Side-chain choices in a minibinder for a PTS EIIB type-4 domain

The target, a PTS EIIB type-4 domain-containing protein from the Terrabacteria group: MKNIVFARVDDRLIHGEVVTAWTPSYSINHIVIIDDVVASDPFQKRILKALAPTKVRVDAFTVEEGIAELKKPYNEKERILLLTKTPITYAKLVEGGIELPQVNLGGMGIRDERKPFIKNVACDEEEINAIRQMVDKGVHVFYQLVPEQRLIEITNLL

The starting binder, 85 residues long: SEAGFLEGLHSILFGREAYDGYSPEEARELRRLHAEGLRIVRDERMTFHERIVAALRVAIEYAKVKGDAYDVRAFKELLEEFSRE

Backbone model:
Amino acid sequence: MKNIVFARVDDRLIHGEVVTAWTPSYSINHIVIIDDVVASDPFQKRILKALAPTKVRVDAFTVEEGIAELKKPYNEKERILLLTKTPITYAKLVEGGIELPQVNLGGMGIRDERKPFIKNVACDEEEINAIRQMVDKGVHVFYQLVPEQRLIEITNLL
Amino acid sequence: SEAGFLEGLHSILFGREAYDGYSPEEARELRRLHAEGLRIVRDERMTFHERIVAALRVAIEYAKVKGDAYDVRAFKELLEEFSRE
């Protein structure tokens, strides 16, 4: 399995906070986005690649493609940041056999049917269920907006 | 589809409506700019290209209010690229 160093949920995927704080904190050299819409949209991929630092590779995959890609052999020199827009994607990756020791809830704004959950995170019912499924399988799901912040456990909010 | 791309673009450029740590004046401006960007990407009176360019201009102002110098520079570079297309 590839070297997934950090896994984060963030509505914006790649932005200044990701670039200036998260990628250096974990020495990331490869950002892997899992999102069926982004993966099929060359314009969104172009925007996201332009937002990343010049020495960090960006790839976007569907859920199915991402499962296949992430199951490829471990390479310690490849240091992956996983990014998704929703925790539902991570629940699907875990169901597909991807080993995720932990998932960070970062930026999930109020949009559509999402309701406030904790701090800067809003979730709809499907997203809450996905978080429960991951926690039930032993994934450590936690809130942390920036690396300097003390992480916040979320299981008592489920 | 073009509509799906434009919704995705808004999500990438503006993200969530969570303004903790900003002054009331900053939060008000961020809410206004976020909504303006959303209106632009949904404005069927504008062409696809016009919506991208206009949304990027609003996103630059949004990033300036947030004090995100990285985003300001990155969005300006994107604006230049799309303005030449």

The site includes a largely hydrophobic helical stretch (target F43, I47, L48 and L51), a charged loop (target D11 and R12), and loops around target G109 and N120. The binder meets it mainly with helices 1 and 4 and the loop after helix 1. All structures and binding effects here come from computed models, not measurements. Each design is compared with the incumbent, the best design so far.

1. G15→Y replaces a binder loop glycine that only grazes target R12. Looking at this mutation, the predicted binding verdict is unfavorable. The model cannot place the binder reliably, so there are no contacts to interpret. The loop may need glycine's small size or backbone freedom, and G15 stays.

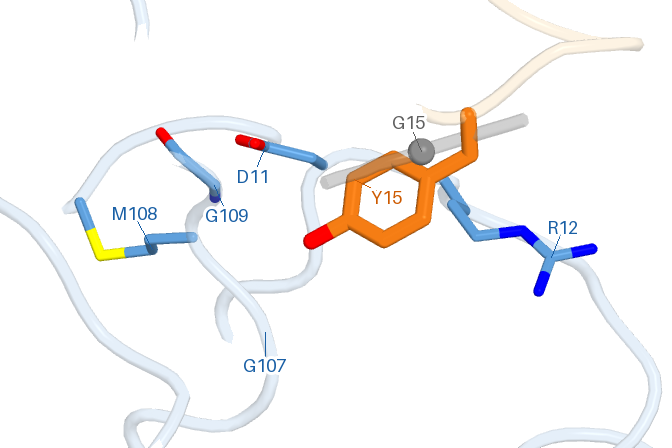
G15→Y near target D11, R12 and G109, with the old residue in gray, the new one in orange and target residues in blue. Dashes in these pictures mark polar contacts in a single prediction; the text counts only contacts that most of the models share.

2. R16→G removes a binder loop side chain that rests against target G109. Computed binding verdict: greatly improved, making this the incumbent. The glycine backbone hydrogen-bonds to target D11 and N120. Binder E17 gains a backbone-to-backbone hydrogen bond with target I110, and binder A18 engages target I110 and N120, although helix 1 loses some contact. Glycine probably lets the loop settle where its backbone can pair with the target.

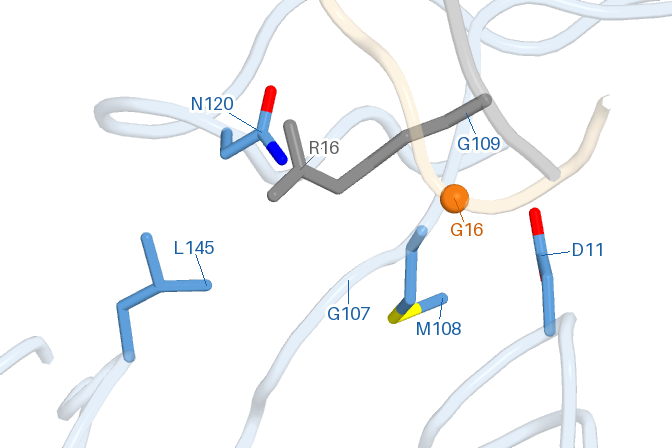
R16→G beside target D11, G109 and N120.

3. D71→Y, in binder helix 4, replaces an aspartate that forms a salt bridge with target R12 and a hydrogen bond to the backbone of target G16. The binder is now predicted to bind much less readily. Tyrosine reaches target R12, I14, H15 and L51, but both original interactions vanish and helix 1 contacts rearrange. The added surface apparently cannot replace a well-placed negative charge, so D71 stays.

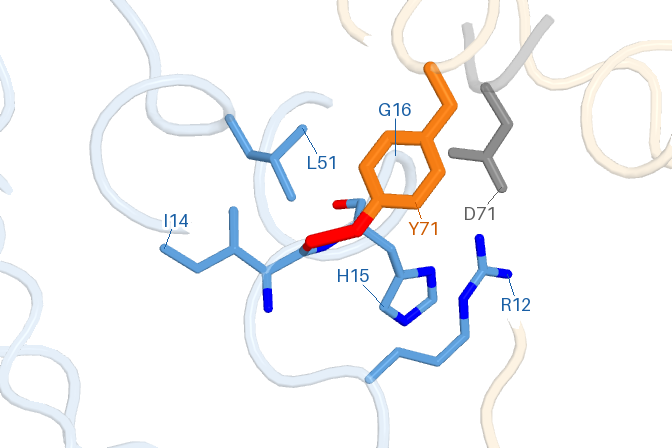
D71→Y among target R12, I14, H15, G16 and L51.

4. A69→N alters a binder helix 4 residue with no lasting target contact. Looking at A69→N, the modelled verdict is neutral. Asparagine finds no partner either, which likely explains the result. As with every tie, the incumbent is kept.

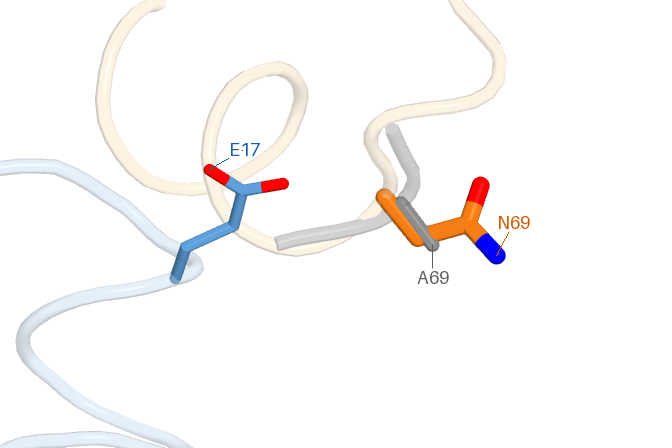
A69→N with target E17.

5. R31→M, in binder helix 2, replaces an arginine that just brushes target I110. Predicted binding verdict: steady. Methionine makes no persistent contact, suggesting that the arginine's touch contributes little.

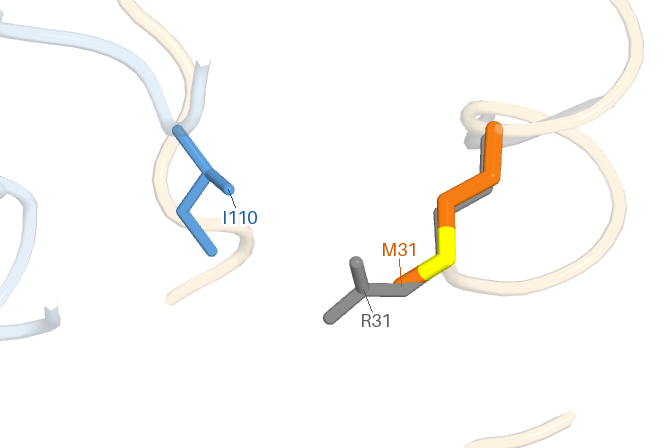
R31→M with target I110.

6. E26→R reverses a charge on binder helix 2, away from the target. The binder is expected to bind about as before. Arginine also stays out of the interface. Binder F82 loses its contact with target R46, a distant change with no evident cost.

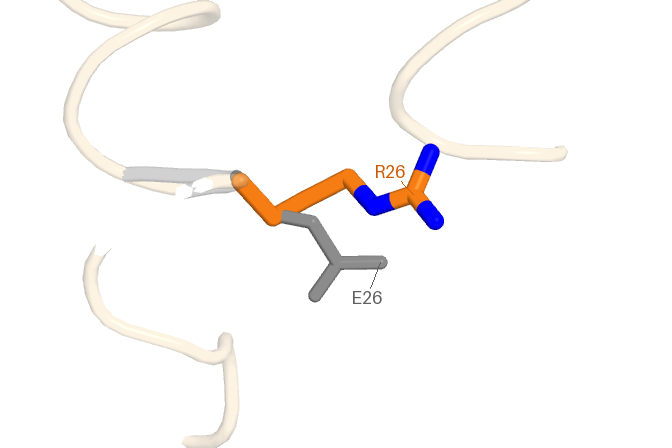
E26→R, with no target residue near enough to draw.

7. I12→W changes a binder helix 1 residue that nestles against target I47 and L48 while its backbone hydrogen-bonds to target R12. Looking at I12→W, the computed verdict is strongly unfavorable. No dependable bound arrangement emerges. The indole is plausibly too bulky for the space isoleucine fills, and I12 stays.

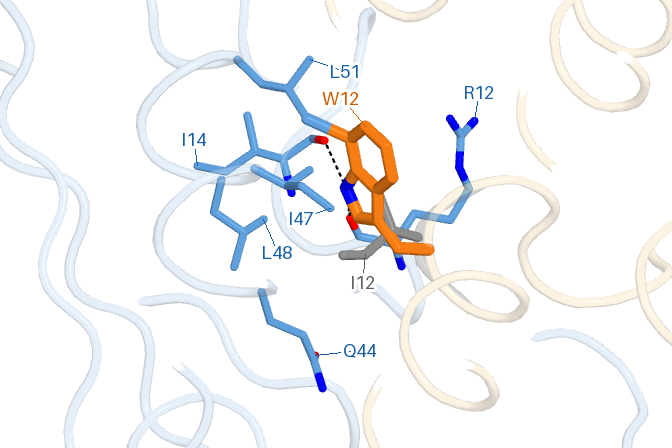
I12→W among target R12, Q44, I47, L48 and L51.

8. A74→F enlarges a binder helix 4 residue that lightly touches target L51. Modelled binding verdict: worsened, so the incumbent stands. The ring lies against target A50 and L51, while binder G16 and A18 lose hydrogen bonds to target N120, and binder A18 leaves target I110. A rigid ring may fit awkwardly here, gaining too little to offset those losses.

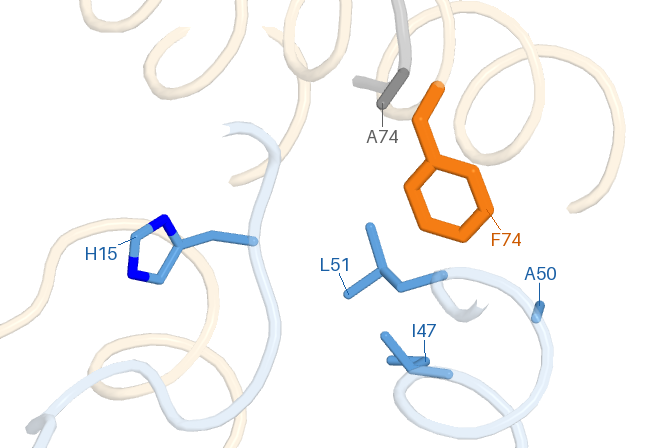
A74→F beside target H15, I47, A50 and L51.

9. K76→R exchanges basic residues at a binder helix 4 position that does not engage the target. Predicted binding remains much as before. Arginine is equally unengaged and keeps the charge, so the target probably sees little difference.

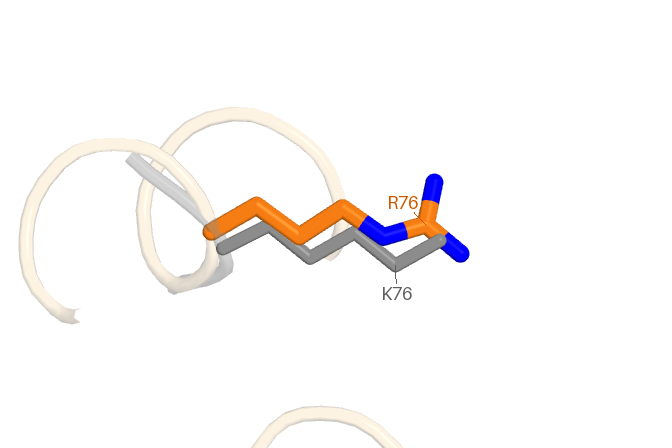
K76→R, with no target residue within drawing range.

10. D68→R reverses the charge of a binder loop residue that skims target R12 and G16. Looking at D68→R, the predicted verdict is neutral. Arginine forms a salt bridge with target E17, but the costs of shedding water and ordering a long side chain may cancel the gain.

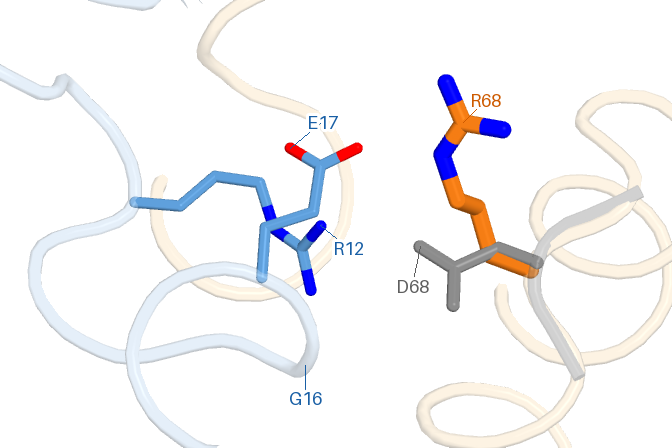
D68→R near target R12, G16 and E17.

11. A74→K returns to the binder alanine that grazes target L51. The binder is now expected to bind far more readily, and this design becomes the incumbent. Lysine lies along target L51 and hydrogen-bonds to the backbone of target A50. The loop contacts lost with phenylalanine are lost here too, so they cannot alone explain that result. This time, however, binder D20 gains a backbone hydrogen bond to target N120, and binder I12 reaches target Q44. Lysine probably suits the position because its flexible stem covers a nonpolar surface while its amine reaches a carbonyl.

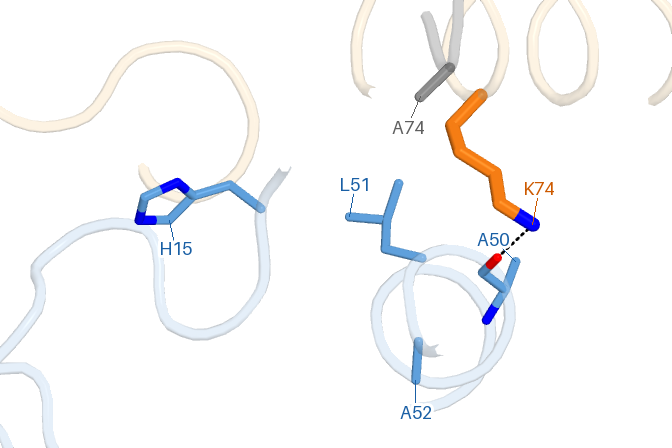
A74→K beside target A50, L51 and A52.

12. F5→S removes a binder helix 1 ring that contacts target D41, F43, Q44 and I47. Computed binding verdict: improved, and the mutation joins the incumbent. Serine hydrogen-bonds to target D41 and still touches target F43, which now also meets binder L9, F48 and I52. A small polar residue seems to suit the aspartate while letting other hydrophobic groups gather around the target's ring.

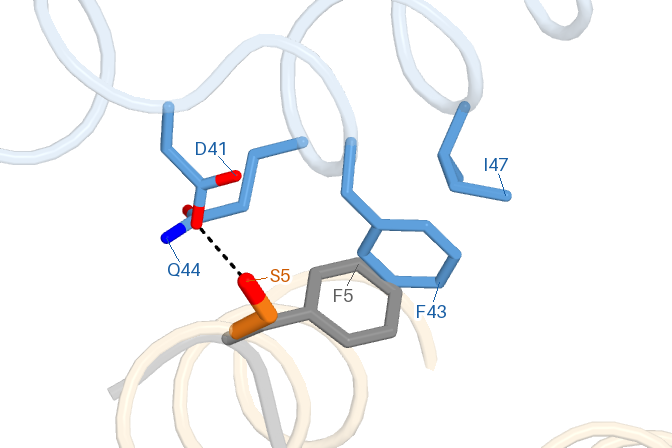
F5→S with target D41, F43, Q44 and I47.

13. F82→Y adds a hydroxyl to a binder helix 4 ring lying against target F43, R46 and I47. The binder is predicted to bind as before. Tyrosine keeps target F43 and I47 but loses target R46, suggesting that the hydrophobic contacts matter more.

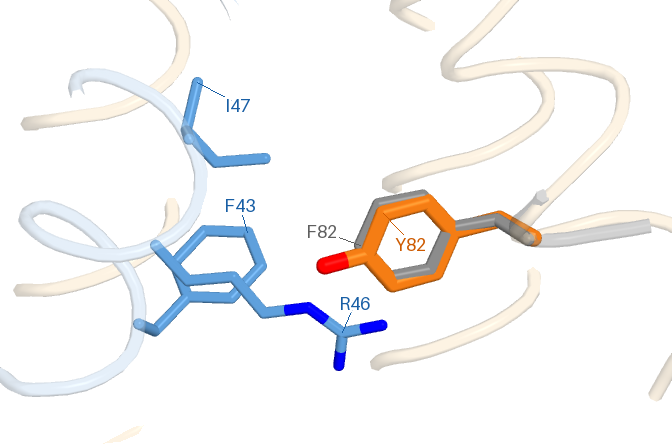
F82→Y beside target F43, R46 and I47.

14. I12→L reshapes the binder residue that touches target Q44, I47 and L48 and bonds through its backbone to target R12. Looking at I12→L, the modelled verdict is neutral. Leucine retains those interactions and adds target L13, while binder S11 gains a hydrogen bond to target K85. Taken with tryptophan, this suggests a space sized for a medium aliphatic group.

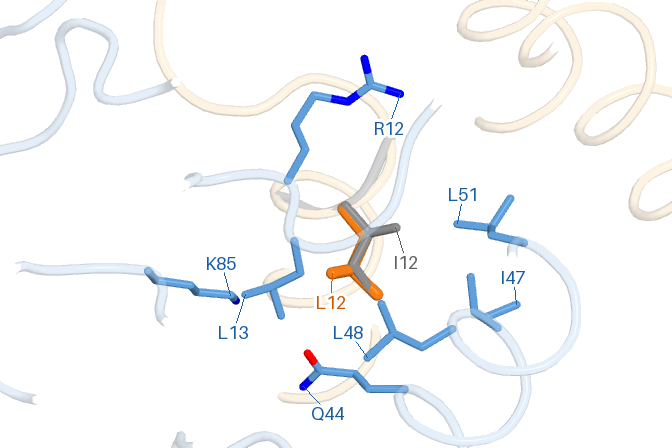
I12→L among target R12, L13, Q44, I47, L48 and K85.

15. Y70→I, in binder helix 4, replaces a tyrosine that rests on target G16 and hydrogen-bonds to the backbone of target L51. Predicted binding verdict: steady. Isoleucine contacts target G16, V19 and T20, and binder K74 gains a hydrogen bond to the backbone of target A52. These additions may balance the lost hydroxyl.

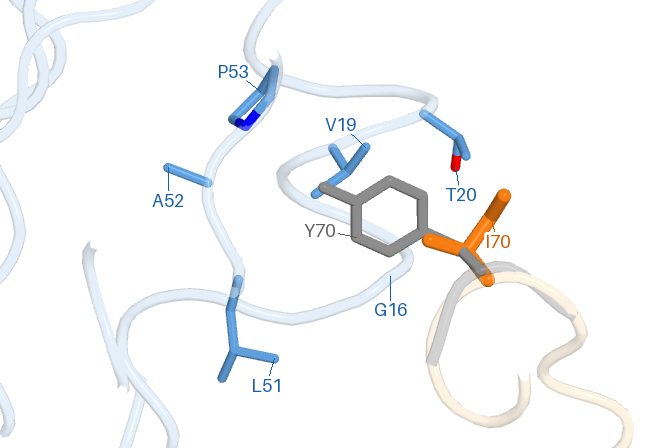
Y70→I near target G16, V19, T20, L51 and A52.

16. E17→V changes a binder loop residue whose backbone pairs with that of target I110. Binding is expected to stay about the same. Valine preserves the hydrogen bond, presumably because it involves only main-chain atoms.

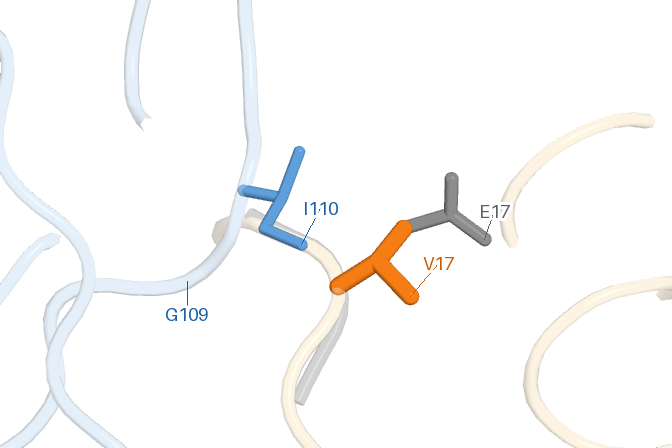
E17→V beside target G109 and I110.

17. F48→W enlarges a binder helix 3 ring that meets target F43. Looking at F48→W, the computed verdict is neutral. Tryptophan keeps the same partner, so the extra bulk appears to be accommodated without benefit.

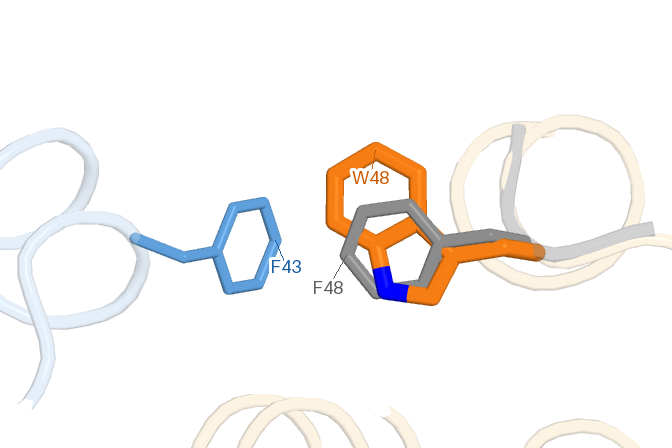
F48→W with target F43.

18. F75→Y modifies a binder helix 4 ring set against target L51. Modelled binding verdict: steady, and the incumbent stands. Tyrosine retains that contact and adds a hydrogen bond to target R12, which may merely replace bonds to water.

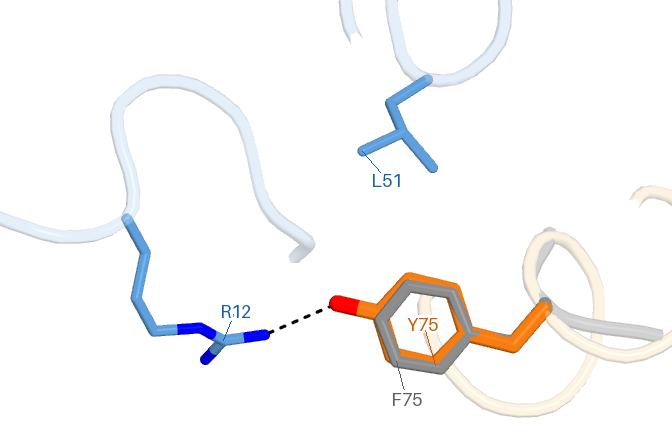
F75→Y with target R12 and L51.

The best overall is design 12, which carries F5→S/R16→G/A74→K. Its interface is modelled with confidence, and it is predicted to bind far better than the start.

Its sequence: SEAGSLEGLHSILFGGEAYDGYSPEEARELRRLHAEGLRIVRDERMTFHERIVAALRVAIEYAKVKGDAYDVRKFKELLEEFSRE

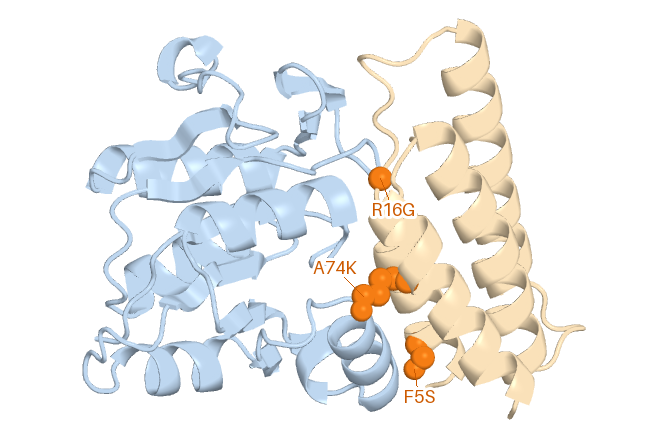
The whole final complex, with the target in pale blue, the binder in pale orange and side chains that differ from the start as orange spheres.

For this target, the predictions favor a hydrophobic face with precisely placed polar groups. Binder L9, I12, F48, I52, F75, L78 and F82 cover the helical patch of target F43, I47, L48 and L51. Binder position 12 suits isoleucine or leucine, while positions 48, 75 and 82 accept the alternative aromatics tried. Around that face, the favored binder has a small hydrogen-bonding residue at 5 for target D41, aspartate at 71 for target R12, and lysine at 74 for the backbone of target A50. Binder E81 and E85 pair with target R46, though neither is varied.

In the binder loop, the predictions favor glycine at 15 and 16, with backbone hydrogen bonds running from the loop to target D11, I110 and N120. They disfavor the large aromatics tried at binder positions 5, 12, 15, 71 and 74. Mutations away from the interface bring little predicted change, and an extra salt bridge or hydrogen bond does not by itself ensure better predicted binding.